Substitutions in a minibinder against a ketopantoate reductase family protein

A phenylalanine on a strand of the target, followed directly by a proline and a glycine, is the landmark of this site. It offers an aromatic ring beside a stretch of backbone available for hydrogen bonding, with hydrophobic side chains and a tyrosine-bearing helix nearby. The target is a ketopantoate reductase family protein from Bacillales, possibly a single domain of it, and the binder has 94 residues. All structures and outcomes here are computed predictions, and none is a laboratory measurement.

Target sequence: MGTKQNRLLIFGAGVIGSVYAVRFAQYGLDVTILARGKRLDELRRNGLRYNDNGTIKQIAVKTIEKLDNDDIYDFIFVPVRYDQAESALTALKDNQSKTIVTLINTIGYDTWLEIVGDRLLPGFPGAGGDI

Starting binder: MGLKSYKEKVLELFKELFGVDDSSIDFFILFFKYNKETGKMELVILALFKKDDDDDEEEYEIKTIPVEDLTPEQLEAIKQFMLEQIKKNPYYNQ

In silico complex, binder last:
Amino acid sequence: MGTKQNRLLIFGAGVIGSVYAVRFAQYGLDVTILARGKRLDELRRNGLRYNDNGTIKQIAVKTIEKLDNDDIYDFIFVPVRYDQAESALTALKDNQSKTIVTLINTIGYDTWLEIVGDRLLPGFPGAGGDI
Amino acid sequence: MGLKSYKEKVLELFKELFGVDDSSIDFFILFFKYNKETGKMELVILALFKKDDDDDEEEYEIKTIPVEDLTPEQLEAIKQFMLEQIKKNPYYNQ
Repeated sequence: MGTKQNRLLIFGAGVIGSVYAVRFAQYGLDVTILARGKRLDELRRNGLRYNDNGTIKQIAVKTIEKLDNDDIYDFIFVPVRYDQAESALTALKDNQSKTIVTLINTIGYDTWLEIVGDRLLPGFPGAGGDI
Repeated sequence: MGLKSYKEKVLELFKELFGVDDSSIDFFILFFKYNKETGKMELVILALFKKDDDDDEEEYEIKTIPVEDLTPEQLEAIKQFMLEQIKKNPYYNQ
């Protein structure tokens, strides 16, 4: 079967990135999280922990500590706080992936475009169904 | 009464585009992308679908639609949905 496999990277393992990674992993998407230090160790030991209606659950997730310039993802999601966006995008400057999607509910600024160019797309997430 | 949120209007568009009920869409990400080959702005939709347990098909779809193919009402709903998300950003008022 000629099934398309999109490689997804969550660039940042903070609270926001973990929420998106949980959703992607729950649906079996090929998702990887970039993480470092204690957070990387925690993810490798315990996976992603999340609250499912009062019950803490875990889901395994692929991790990387370093993103090489020639390691290509179909989508790199940048789920960081507004004040961390420039730093995160700077770390992506030389990676050759073609689509970098911010998930911070804003339109990009000129300084962000100077770093990653027209690869930068502001993404706007939502939950399906009622409420 | 026909009071629908902008998100509900966006989900109605997805029902038509993907051929599913809005309850079948679990999560989505919208973004606009400029297509250099056509010179046209496009809406890109990444959507995660709720599926039956015995379905081995992909659980998501990415669809790209030229903005000119949207009705004015659909485009307005998308823009307003995005604006609502922007206004929720704590740095918007800076």

In the starting model, the binder's first strand pairs with the target's backbone at Phe124, Gly126 and Gly128. Its second and third strands lie near the target's Tyr27 and Phe75, and its second helix covers Phe124. Each candidate carries one substitution in the best design so far, called the incumbent, and is compared with it.

The first candidate is Asp26Leu, in the binder's first strand. The aspartate forms a salt bridge with the target's Arg23, touches and hydrogen-bonds to Tyr27, and pairs through its backbone with Gly128. The predicted outlook for binding is negative. No reliable placement of the binder emerges. Leucine is similar in shape but has no polar side-chain atoms, which suggests that filling the space is not enough here.

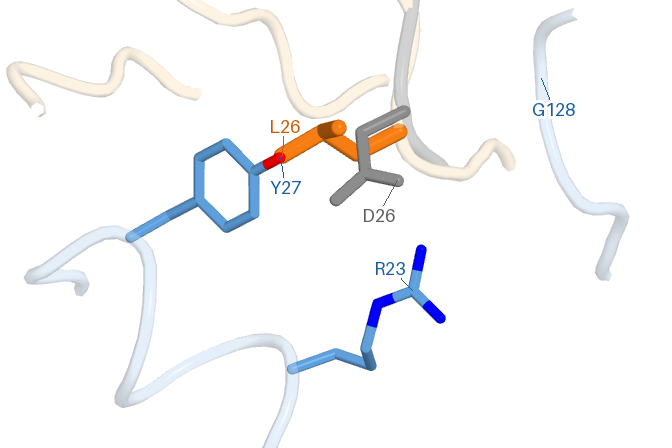
Asp26Leu overlaid on the earlier pose near the target's Arg23, Tyr27 and Gly128, with the old side chain gray, the new one orange and target residues blue. Dashes in these pictures mark polar contacts in a single prediction; the text goes by what most predictions agree on, which may be fewer bonds.

Asp26Gly removes the same side chain altogether, and with it the group that meets the target's Arg23 and Tyr27. On assessment, the candidate is predicted to underperform the incumbent. The binding arrangement is again uncertain. Glycine may loosen the strand, but the simplest reading of both substitutions is that the aspartate's polar contacts help to position it.

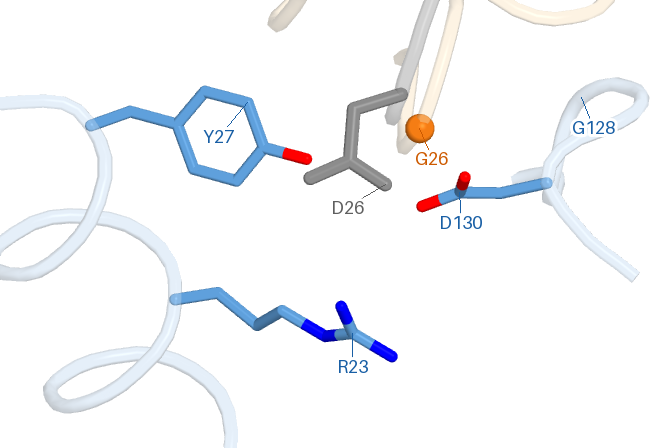
Asp26Gly with the target's Arg23, Tyr27, Gly128 and Asp130.

Tyr60Glu alters the binder's third strand, where the tyrosine rests against the target's Leu29. If this substitution were made, binding would probably be compromised. The model settles on no dependable complex. A carboxylate is a poor partner for leucine, and it may be costly to hold so close to a nonpolar surface.

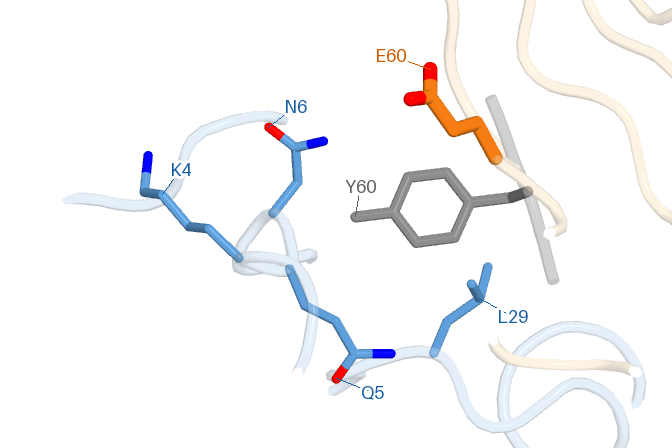
Tyr60Glu with the target's Lys4, Gln5, Asn6 and Leu29.

In the binder's second strand, Leu46Glu replaces a residue that only grazes the target's Phe77. Carrying it, the binder is expected to interact more weakly than the incumbent. Its position on the target becomes unclear. Even a residue with little direct contact can occupy a hydrophobic environment, and a charge here would probably lose water without gaining a partner.

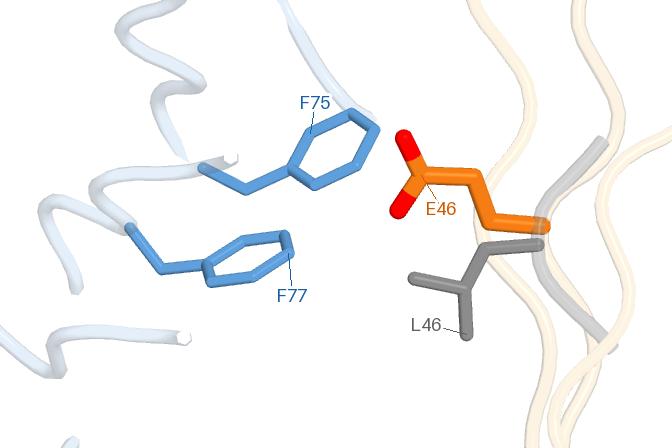
Leu46Glu overlaid on the earlier pose, with the target's Phe75 and Phe77.

Ile25His lies in the loop just before the binder's first strand, where the isoleucine brushes the target's Gly128 and Gly129. The computed outlook is unfavorable, and no convincing bound structure results. Such light contacts do not explain the loss, although a polar ring might disturb the entry to the paired strand.

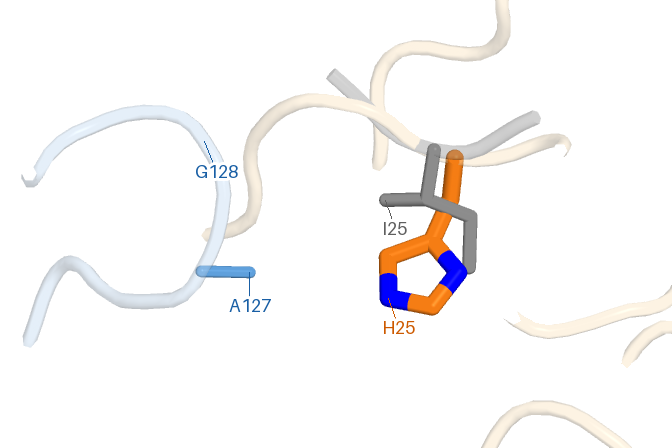
Ile25His with the target's Ala127 and Gly128.

Gln85Ser shortens a side chain on the binder's second helix that touches the target's Asn105 and Phe124. The candidate is predicted to perform much like the incumbent and is not retained. Serine still meets Phe124 but not Asn105, and the binder's Phe28 loses contact with the target's Ala127. The glutamine's extra reach appears to contribute little.

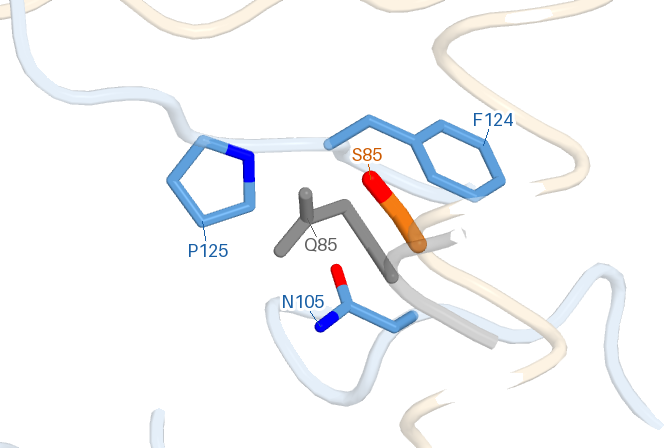
Gln85Ser with the target's Asn105, Phe124 and Pro125.

On the same helix, Met82Phe exchanges another neighbor of the target's Phe124 for an aromatic residue. With this change, binding would probably suffer. The model cannot place the binder with confidence. Both residues are hydrophobic, so shape is the likelier cause: methionine can bend around the target's ring, whereas a rigid phenyl group may not fit.

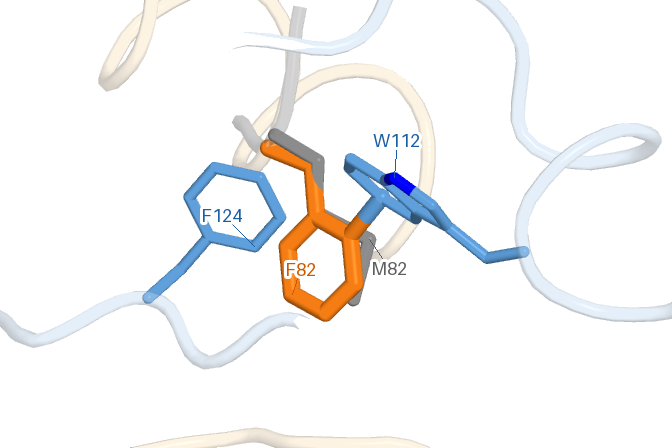
Met82Phe with the target's Trp112 and Phe124.

Phe81Trp enlarges the adjacent binder residue, whose ring only just reaches the target's Phe124, Pro125 and Gly126. The resulting interaction is predicted to be stronger than the incumbent's, and this candidate takes its place. Tryptophan now lies firmly against the same residues. Its broader ring presumably closes a gap, since proline and glycine present a low surface that suits a flat aromatic group.

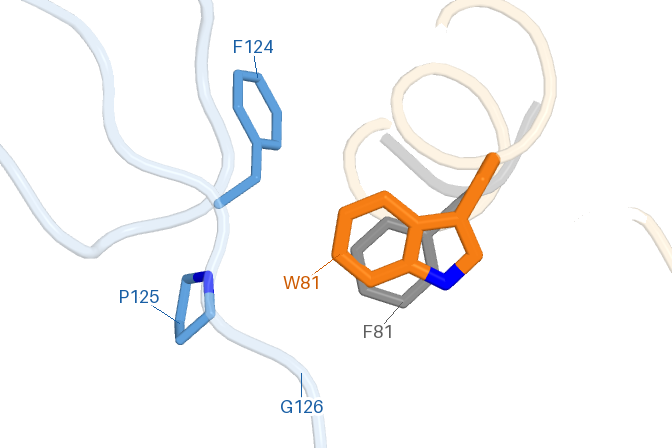
Phe81Trp with the target's Phe124, Pro125 and Gly126.

Ser24Ala removes a hydroxyl from a binder loop residue in marginal contact with the target's Gly129. The predicted outlook is neutral, so the incumbent stands. Alanine makes no persistent contact, consistent with a position at the rim that has little to lose.

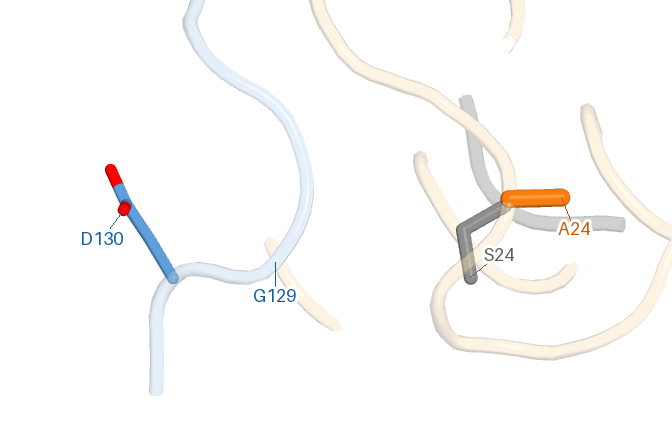
Ser24Ala with the target's Gly129 and Asp130.

Tyr60Gln returns to the binder's third strand, where the incumbent's tyrosine touches the target's Leu29 and now also hydrogen-bonds to Gln5. In the prediction, this candidate falls short of the incumbent. Glutamine holds no lasting contact. The binder's Leu48 gains the target's Phe24, but its Ile29 loses that residue and its Phe27 loses Gly126. Because glutamine is neutral, charge alone is unlikely to explain the glutamate result; both side chains seem to take up room without replacing the ring's contacts.

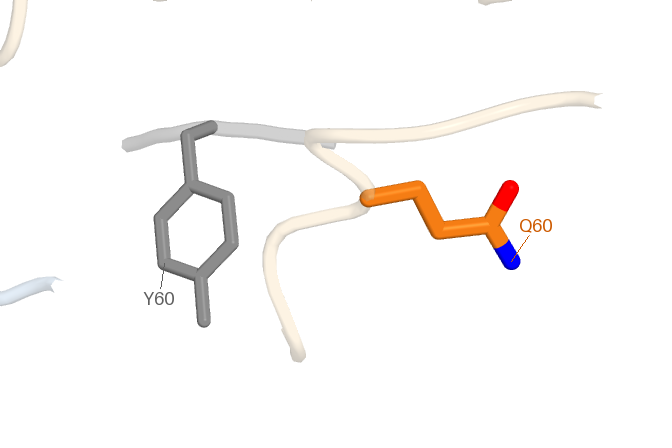
Tyr60Gln with the earlier binder overlaid on the new pose and no target residue close enough to draw.

Tyr60Gly deletes that side chain, giving up the same contacts with the target's Gln5 and Leu29. Were it made, binding would probably improve, and the candidate becomes the incumbent. Gly60 forms a backbone hydrogen bond with the target's Tyr27. The binder's Leu46 now sits against the target's Leu29 and Phe77, and its Ile29 reaches Tyr20. The likely explanation is that removing the side chain lets the sheet approach more closely. Tyrosine partly pays for its bulk through contacts, glutamate and glutamine apparently do not, and glycine avoids the cost.

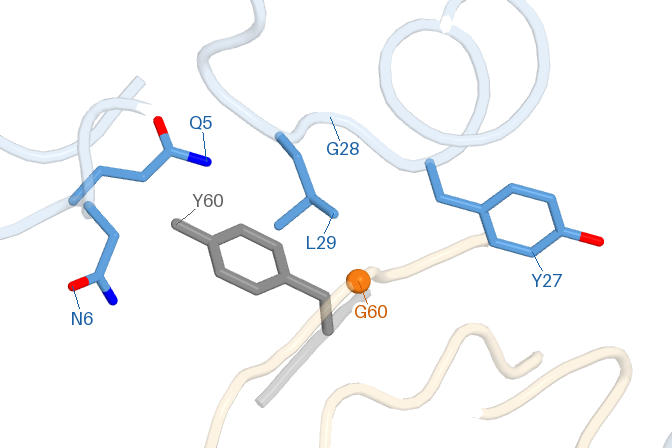
Tyr60Gly with the target's Gln5, Asn6, Tyr27, Gly28 and Leu29.

Phe27Glu introduces a charge into the binder's first strand, in place of a ring that contacts the target's Tyr20, Pro125 and Gly126. The modelled interaction roughly matches that of the incumbent, which is kept. Glutamate instead lies against the target's Arg23 and forms a salt bridge with it. That pairing plausibly offsets the lost packing, a compensation for which glutamate at binder positions 46 and 60 shows no evidence.

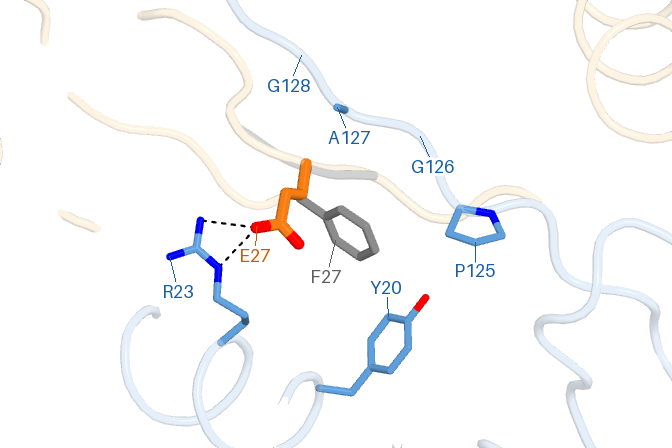
Phe27Glu with the target's Tyr20, Arg23, Pro125 and Gly126.

Further along that strand, Leu30Val changes a residue whose backbone hydrogen-bonds to that of the target's Phe124. The predicted outlook is positive, and the substitution is carried forward. Valine keeps the same bond and adds nothing new, so the contacts do not account for the gain. One possibility is that valine, which branches close to the backbone and favors strands, steadies the geometry needed for pairing.

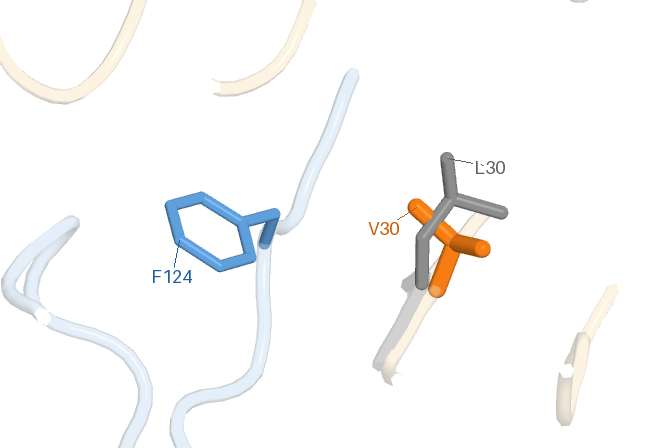
Leu30Val with the target's Phe124.

Glu58Leu concerns a residue of the binder's third strand that leans on the target's Tyr27. This candidate is predicted to outperform the incumbent and replaces it. Leucine keeps the contact, probably offering the ring a better nonpolar partner. Elsewhere, the binder's Asp26 loses its salt bridge with the target's Arg23, and its Gln85 and Asn89 lose their contacts with the target's Asn105. The salt bridge is therefore dispensable in this setting, and the aspartate's value may lie more in its hydrogen bond to Tyr27.

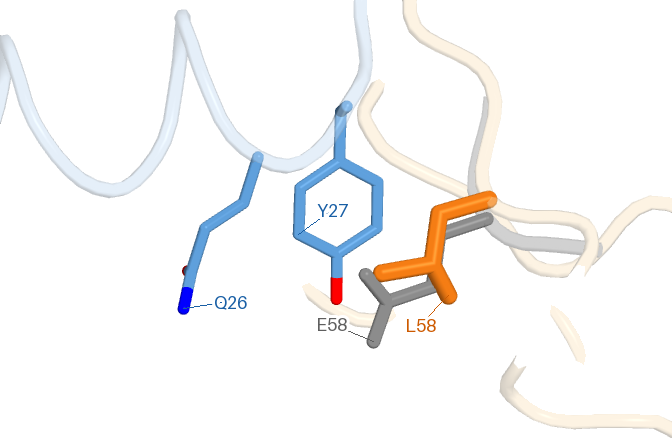
Glu58Leu with the target's Gln26 and Tyr27.

Glu12Asp shortens an acidic residue on the binder's first helix that has no regular contact with the target. Binding would probably be unaffected, and the incumbent remains. Aspartate likewise stays clear of the target, so a neutral result is reasonable for a change that preserves the charge.

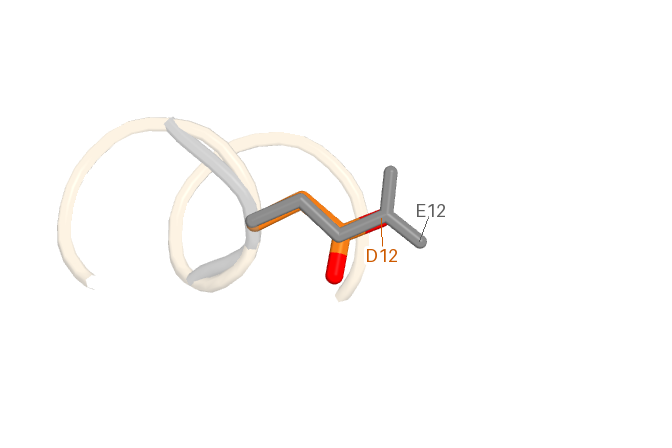
Glu12Asp, with no target residue near enough to be shown.

Asp53Asn neutralizes a binder loop residue that also makes no sustained contact with the target. Carrying it, the binder is expected to interact about as well as the incumbent, and the substitution is not adopted. Asparagine remains off the interface. The binder's Asn89 regains a hydrogen bond to the backbone of the target's Asn105 without evident benefit, suggesting that this bond is peripheral.

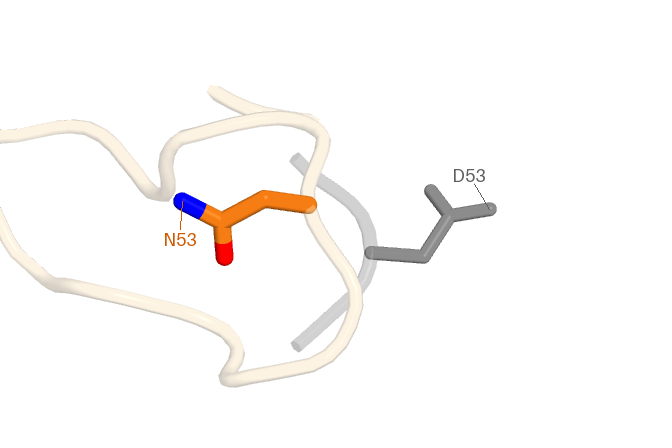
Asp53Asn with the earlier binder overlaid on the new pose and no target residue within drawing range.

The best design overall combines Phe81Trp, Tyr60Gly, Leu30Val and Glu58Leu. It is predicted to bind far better than the starting design, and its interface is modelled with confidence.

Final binder: MGLKSYKEKVLELFKELFGVDDSSIDFFIVFFKYNKETGKMELVILALFKKDDDDDELEGEIKTIPVEDLTPEQLEAIKQWMLEQIKKNPYYNQ

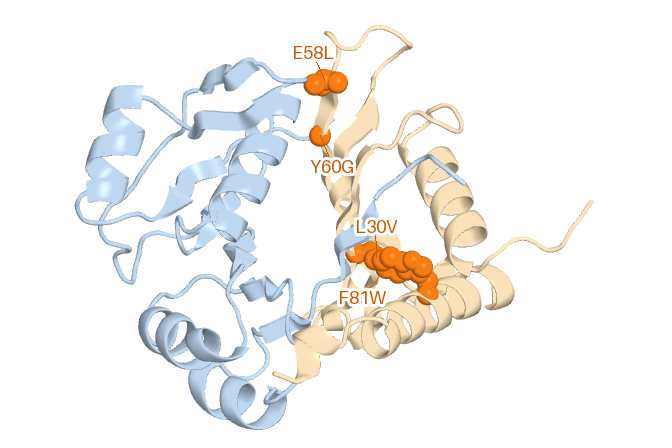
The whole final complex, with the target pale blue, the binder pale orange and side chains that differ from the start as orange spheres.

For this target, the predictions favor a binder strand that pairs with the backbone from Phe124 to Gly129, with aspartate at binder position 26 and valine at 30. Beside it, the binder's Ile29, Phe31, Leu46 and Ile62 cover a hydrophobic surface that includes the target's Phe24, Phe75, Phe77 and Leu121, although of these binder positions only 46 is tested. Over the target's Phe124, the preferred arrangement is a broad tryptophan at binder position 81 and a flexible methionine at 82. Around the target's Tyr27, it is leucine at binder position 58 and glycine at 60, which allows the backbones to meet.

The predictions disfavor leucine or glycine at binder position 26, histidine at 25, a charge at 46, glutamate or glutamine at 60 and a rigid ring at 82. They tolerate glutamate at binder position 27, where the target's Arg23 supplies a partner, and are largely indifferent to the modest changes tried at 12, 24, 53 and 85.